# Reshaping a nanobody against Regulator of nucleoside diphosphate kinase

The surface that this nanobody covers on Regulator of nucleoside diphosphate kinase consists largely of loops, with stretches of strand and helix, and mixes hydrophobic side chains with polar and charged ones. Every structure and binding outcome described here comes from computation, not measurement.

Target sequence: MLISTIDFDKITQQLRTIEQTYYTKFEFINMLREKLGKAQKVPPQEIPSDVVTMNSVVQLKQVNTTTVLNMKLVYPEWENIREHKLSIFSALGIAVFLSRIGDEVTYSTWKKDNQIKILDIPFQPEANGHFTVKTA

Starting nanobody: EVQLVESGGGVVQPGGSLRLSCAASGSVDIILMMAWYRQAPGKQRELVALIVDESSTYSADSVKGRFTISRVNAKDTVYLQMNSLRPEDTALYYCYMYAADRGDYLEYWGQGTLVTVSS

In silico complex, binder last:
Amino acid sequence: MLISTIDFDKITQQLRTIEQTYYTKFEFINMLREKLGKAQKVPPQEIPSDVVTMNSVVQLKQVNTTTVLNMKLVYPEWENIREHKLSIFSALGIAVFLSRIGDEVTYSTWKKDNQIKILDIPFQPEANGHFTVKTA
Amino acid sequence: EVQLVESGGGVVQPGGSLRLSCAASGSVDIILMMAWYRQAPGKQRELVALIVDESSTYSADSVKGRFTISRVNAKDTVYLQMNSLRPEDTALYYCYMYAADRGDYLEYWGQGTLVTVSS
Repeated sequence: MLISTIDFDKITQQLRTIEQTYYTKFEFINMLREKLGKAQKVPPQEIPSDVVTMNSVVQLKQVNTTTVLNMKLVYPEWENIREHKLSIFSALGIAVFLSRIGDEVTYSTWKKDNQIKILDIPFQPEANGHFTVKTA
Repeated sequence: EVQLVESGGGVVQPGGSLRLSCAASGSVDIILMMAWYRQAPGKQRELVALIVDESSTYSADSVKGRFTISRVNAKDTVYLQMNSLRPEDTALYYCYMYAADRGDYLEYWGQGTLVTVSS
């Protein structure tokens, strides 16, 4: 599992801010910490084009349905669900982060477990030469 | 099809509290978020609070610190706890769900519950 140094540094910085502001434990945040701890850090130029990175647009399918959704994985200040911009600090956001095209991931919200397949990454910043933090 | 049913509205004095409930019946493939909106007479409908999951919530600046959106685990029910109510909070409060179902993005609205804050 590979993470760009840019994404690692910014997510780590924002986690410190969340922990200082909200001292209650968030169970899904532990899942993000596990991903960050296990992922190999590489320069953004070395991220494979089939990895979900920050500011990627991803196409997702709920398994066993015809439902497909497109979302952009963003930092919290850019979250807008009706514009399909989903924060990294959400159950779905964490589940798809660093996953690859073809992966199936599970996340639980509301009263059911959801199984989601990564169908495609129509836009990945790194694949398009965007190696900086400022995109939303 | 999903139906959203609000309850808990009523008449309350300034400084009082109310708790609104919204129960969802039916099912969709993916619930993306639920929210409370409000509309005062002659005004545009405005977002009050939204919830994506238990730890991902937002409240409008006009109600921040006074209103809290929440849900109970394993339920399709959201709550709006409204404290320190002011006359300007008087409005029809709507439950809202944004979802993905059967290949479409769908919006669902409740019929609304009236909150009146008056001395």

Residues are numbered sequentially along each chain, without an antibody numbering scheme. Each candidate adds mutations to the incumbent, the best binder so far, and is judged against it.

1. The first candidate combines p.Ile30Leu in CDR1 with p.Ser55Gly in CDR2. Ile30 rests against target Gln62, Thr67 and Leu69, and Ser55 against target Phe26 and Phe28. Status of the pair: predicted affinity diminished versus the incumbent. The complex cannot be modelled reliably, so altered branching and a looser loop are only possible explanations.

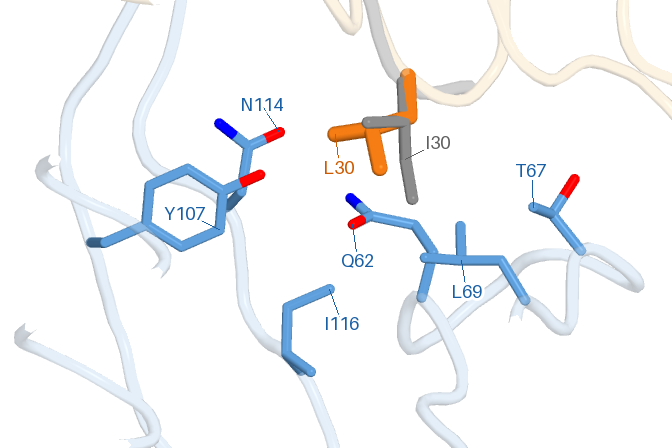
Mutation p.Ile30Leu beside target Gln62, Thr67 and Leu69, with the old side chain gray, the new one orange and target residues blue. These views use one predicted model apiece and draw its polar contacts as dashes; only those that persist from model to model count as bonds in the text.

2. Next come p.Asp53Arg and p.Ser55Arg, both in CDR2. Asp53 hydrogen-bonds to the backbone of target Ala91, while Ser55 meets target Phe26 and Phe28. This variant is predicted to be a severely compromised binder. No trustworthy pose emerges, but long cationic side chains may fit poorly where short polar ones sat.

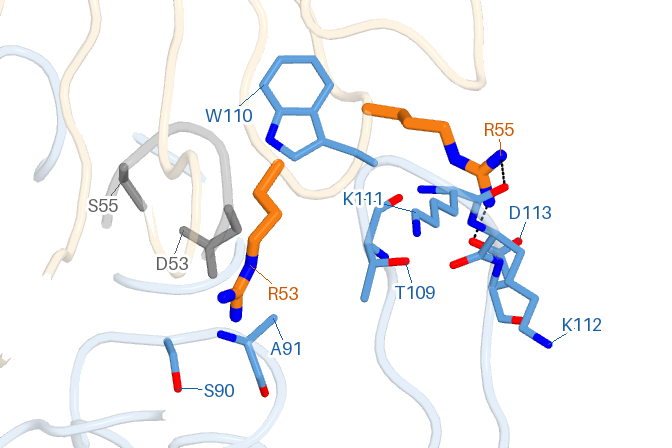
Mutations p.Asp53Arg and p.Ser55Arg near target Ser90, Ala91, Thr109 and Trp110.

3. Mutations p.Ile51Leu and p.Ser56Thr also lie in CDR2. Ile51 leans on target Trp110, and Ser56 grazes target Glu79 and Phe89. Introduced into this binder, they are a predicted setback for binding, and the starting design stays. Their contacts are uncertain, though either change in branching could disturb the fit.

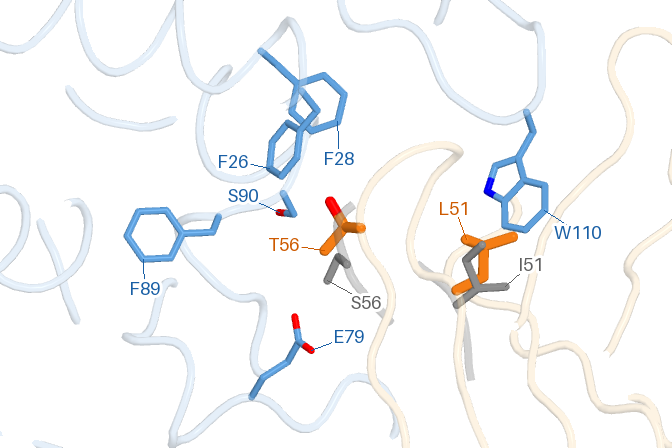
Mutations p.Ile51Leu and p.Ser56Thr with target Glu79, Phe89 and Trp110.

4. This candidate carries p.Ser56Asn and p.Tyr58Arg in CDR2. Ser56 only brushes target Glu79 and Phe89, and Tyr58 has no consistent partner. Status of the pair: predicted affinity improved, making this the incumbent. Asn56 now hydrogen-bonds to target Glu79 and Arg58 forms a salt bridge with it, while binder Asp76 stops packing against target Lys111. Giving that acidic loop residue complementary partners probably explains the gain, although the two mutations cannot be credited separately.

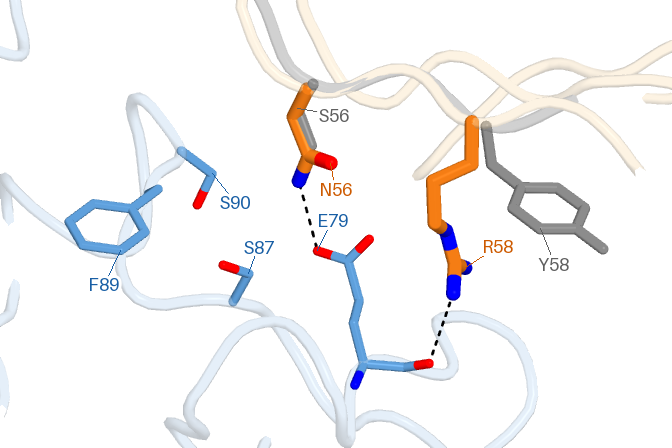
Mutations p.Ser56Asn and p.Tyr58Arg with target Glu79, Ser87, Phe89 and Ser90.

5. Now consider p.Asp53Trp with p.Asn56Lys. In the incumbent, Asp53 sits against target Ser90 and Thr109 and bonds to the Ala91 backbone, while Asn56 bonds to target Glu79. The variant behaves in the model as a badly compromised binder, with no dependable placement. Tryptophan may be too bulky here, and it cannot accept a hydrogen bond as aspartate does.

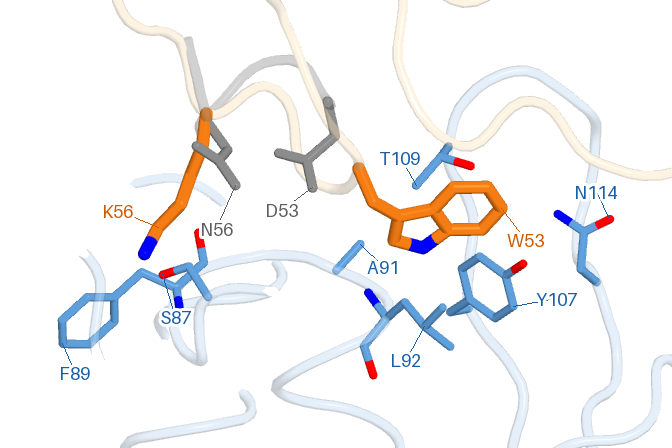
Mutations p.Asp53Trp and p.Asn56Lys, overlaid on the incumbent's pose, near target Phe89, Ala91 and Thr109.

6. Here p.Ile30Leu is paired with p.Asp53Thr. Ile30 contacts target Gln62, Thr67 and Leu69, and Asp53 holds the backbone of target Ala91. Together, the mutations are a large predicted setback for binding. The new geometry is unresolved. Threonine may fail to reproduce the backbone bond, but the leucine, also present in candidate 1, could share the blame.

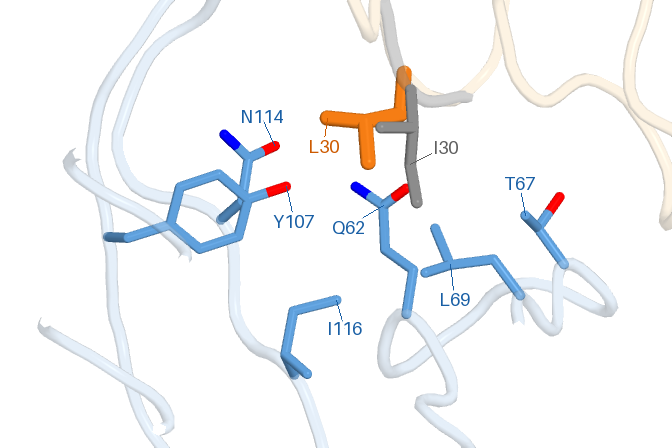
Mutation p.Ile30Leu, overlaid on the incumbent's pose, beside target Gln62, Thr67 and Leu69.

7. Mutations p.Asp29Ala and p.Asp53Asn each remove a negative charge. Asp29, in CDR1, lies against target Thr65 and Thr67 and hydrogen-bonds to the latter, while Asp53 bonds to target Ala91. Status of the pair: predicted affinity sharply diminished. No reliable structure shows why. Alanine has no side-chain hydrogen bond to offer, and asparagine, despite its similar shape, may be a weaker backbone partner than aspartate.

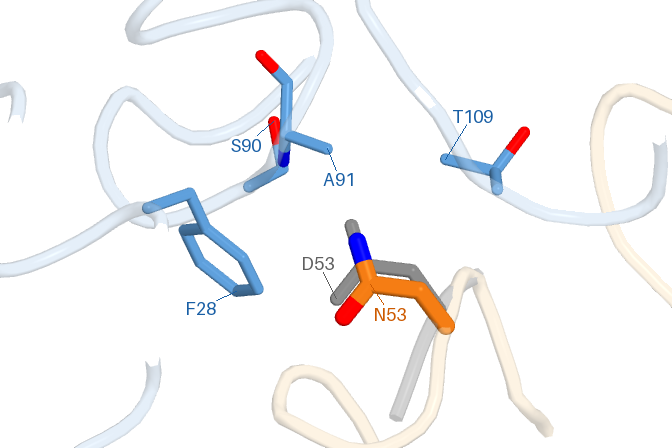
Mutation p.Asp53Asn, overlaid on the incumbent's pose, among target Phe28, Ser90, Ala91 and Thr109.

8. The next candidate joins p.Leu32Tyr in CDR1 to p.Tyr105Arg in CDR3. Leu32 skims target Leu69 and Ile81. Tyr105 lies against target Leu69 and His84 and hydrogen-bonds to the Asn70 backbone. This variant is computed to be a much weaker binder, and its pose is uncertain. Arginine plausibly cannot replace the ring and hydroxyl of Tyr105, though added bulk at binder position 32 could also interfere.

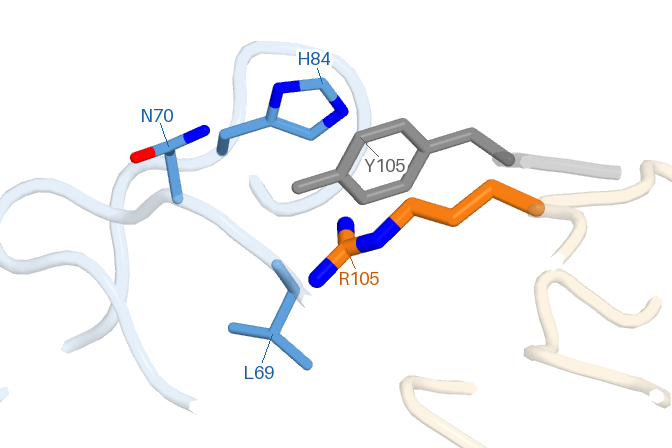
Mutation p.Tyr105Arg, overlaid on the incumbent's pose, with target Leu69, Asn70 and His84.

9. Take p.Asp29Gly with p.Glu54Asp. Asp29 engages target Thr65 and Thr67, whereas Glu54, in CDR2, makes no lasting contact. Introduced into this binder, the pair is a major setback for predicted binding. The model settles on no clear arrangement. Losing the Asp29 side chain seems the likelier cause, but this candidate does not isolate it.

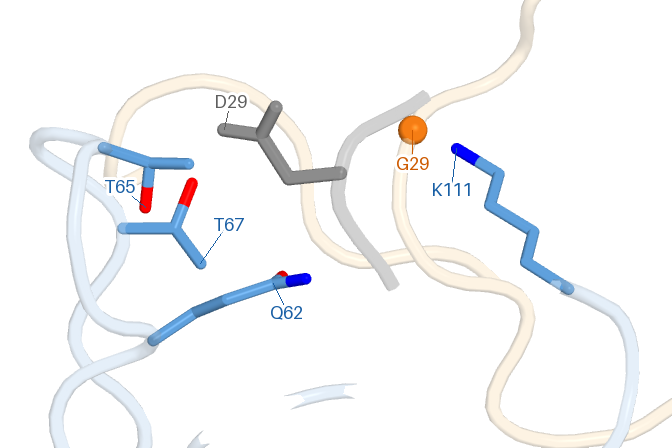
Mutation p.Asp29Gly, overlaid on the incumbent's pose, near target Gln62, Thr65 and Thr67.

10. Mutations p.Met33Leu in CDR1 and p.Tyr98Gln in CDR3 face the same patch. Both original residues touch target Ile81 and Arg82, and Tyr98 also packs against and hydrogen-bonds to target His84. Status of the pair: modelled affinity greatly diminished. Without a credible pose, one can only infer that losing an aromatic ring and a pliable methionine leaves this patch poorly covered.

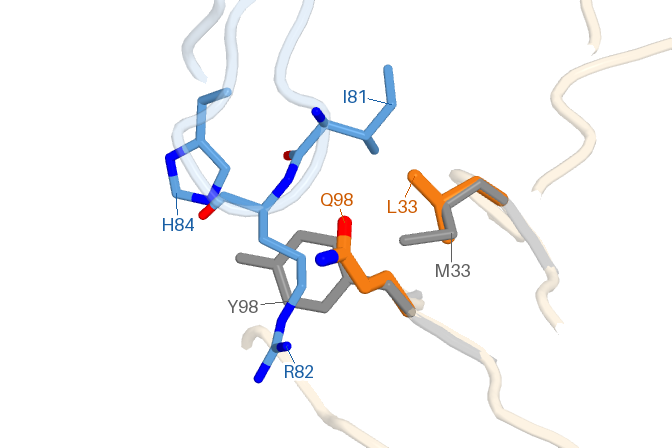
Mutations p.Met33Leu and p.Tyr98Gln, overlaid on the incumbent's pose, with target Ile81, Arg82 and His84.

11. This candidate introduces p.Asp29His and p.Arg102Gln. Asp29 hydrogen-bonds to target Thr67, with which binder Arg102, in CDR3, makes a backbone hydrogen bond. The variant is expected to be a heavily compromised binder, and its contacts cannot be assigned. Glutamine could in principle keep a backbone bond, so suspicion again falls on replacing Asp29.

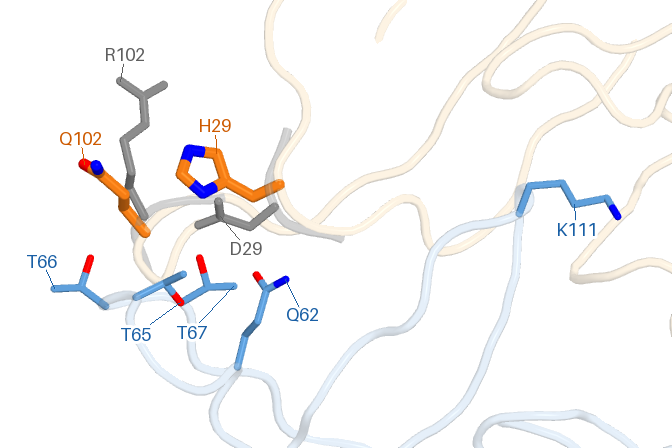
Mutations p.Asp29His and p.Arg102Gln beside target Thr65, Thr66 and Thr67.

12. Both p.Asn56Ser and p.Tyr105Gly shorten side chains. Asn56 bonds to target Glu79, and Tyr105 spans target Leu69, Asn70 and His84. In this binder, they are a large predicted setback. No convincing complex results, but glycine presumably forfeits the ring's packing, and serine may fall short of target Glu79, as it nearly does in the starting design.

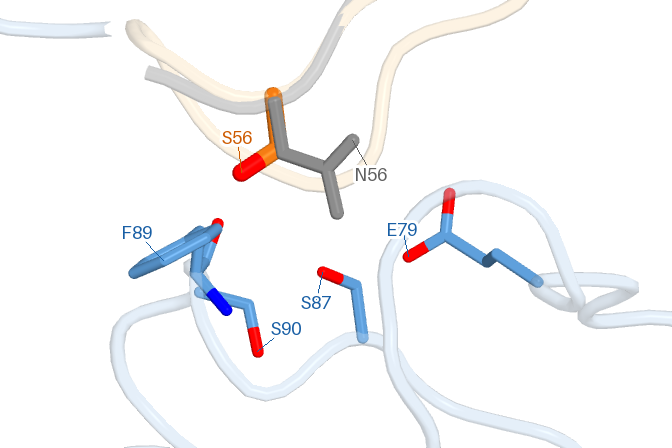
Mutation p.Asn56Ser, overlaid on the incumbent's pose, near target Glu79, Ser87 and Phe89.

13. Mutations p.Asp53Glu and p.Arg58Lys both preserve charge. Asp53 bonds to the backbone of target Ala91, and Arg58 pairs with target Glu79. Status of the pair: predicted affinity far below the incumbent's. Although the pose is undetermined, the result suggests that length and shape matter beyond charge at one or both positions.

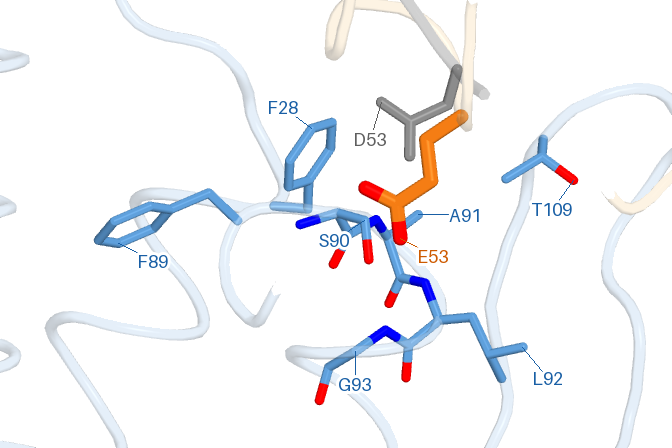
Mutation p.Asp53Glu, overlaid on the incumbent's pose, among target Ser90, Ala91 and Thr109.

14. Mutations p.Ile31Val in CDR1 and p.Glu107Asp in CDR3 each remove a carbon. Ile31 rests on target Trp110, and Glu107 forms a salt bridge with target Arg82. The variant behaves in prediction as an improved binder and becomes the incumbent. Val31 still meets target Trp110, while Asp107 only grazes target Arg82, so the local contacts do not explain the gain. Binder Val28 and Asp29 pick up backbone hydrogen bonds to target Lys112, which may reflect a favorable shift of CDR1.

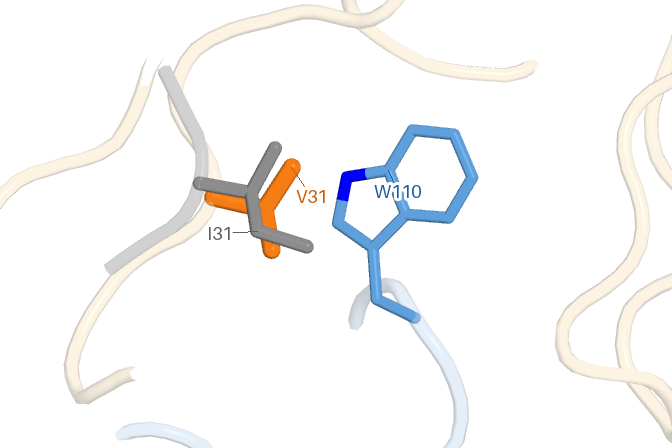
Mutation p.Ile31Val beside target Trp110.

15. This candidate combines p.Ser55Met with p.Tyr98Phe. Ser55 touches target Phe26 and Phe28, while Tyr98 covers target Ile81, Arg82 and His84 and hydrogen-bonds to that histidine. Introduced into this binder, the pair is a predicted improvement for binding and is kept. Met55 reaches target Phe28, Ile29, Phe89 and Ser90, and Phe98 retains the ring's packing without the hydrogen bond. Elsewhere, binder Tyr37 bonds to target Arg82, and binder Glu54 meets target Thr109 and bonds to the Trp110 backbone. The backbone bonds to target Lys112 disappear, as does binder Val31's contact with target Trp110. Methionine filling a largely hydrophobic patch is a plausible reason for the gain, though neither mutation is tested alone.

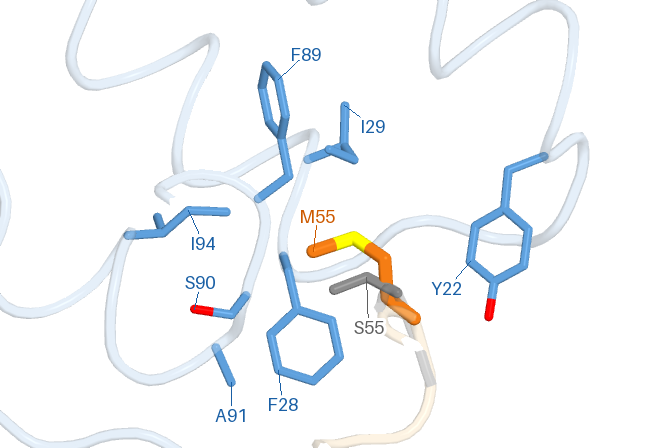
Mutation p.Ser55Met among target Phe28, Ile29, Phe89 and Ser90.

Candidate 15 is the best design overall and is predicted to bind far better than the starting nanobody. It carries p.Ile31Val, p.Ser55Met, p.Ser56Asn, p.Tyr58Arg, p.Tyr98Phe and p.Glu107Asp.

Final nanobody: EVQLVESGGGVVQPGGSLRLSCAASGSVDIVLMMAWYRQAPGKQRELVALIVDEMNTRSADSVKGRFTISRVNAKDTVYLQMNSLRPEDTALYYCYMFAADRGDYLDYWGQGTLVTVSS

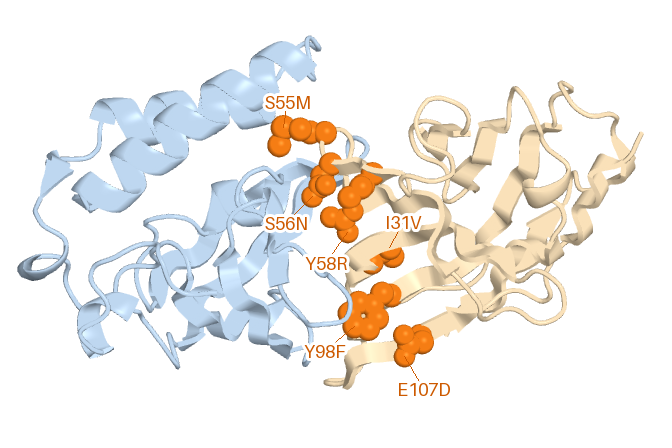
The whole final complex, with the target pale blue, the binder pale orange and side chains that differ from the start as orange spheres.

Because the mutations come in pairs, what this target wants at any single position is an inference. In the binder's CDR2, the predictions favor aspartate at 53 against the backbone of target Ala91, and a flexible hydrophobic side chain at 55 beside target Phe28, Ile29 and Phe89. They also favor a hydrogen-bonding asparagine at 56 and a cationic arginine at 58, both facing target Glu79, with Ile51 kept against target Trp110.

In CDR1, they favor Asp29 and Ile30 around target Thr67, and Met33 on target Ile81 and Arg82. In CDR3, they favor aromatic rings at 98 and 105 next to target His84, with the hydroxyl dispensable at 98. An acidic residue also suits binder position 107, where aspartate forms a salt bridge with target Arg82 in the final model.

The predictions argue against replacing binder Asp29 or Asp53, removing either of those aromatic rings, or assuming that leucine can stand in for isoleucine at binder positions 30 and 51.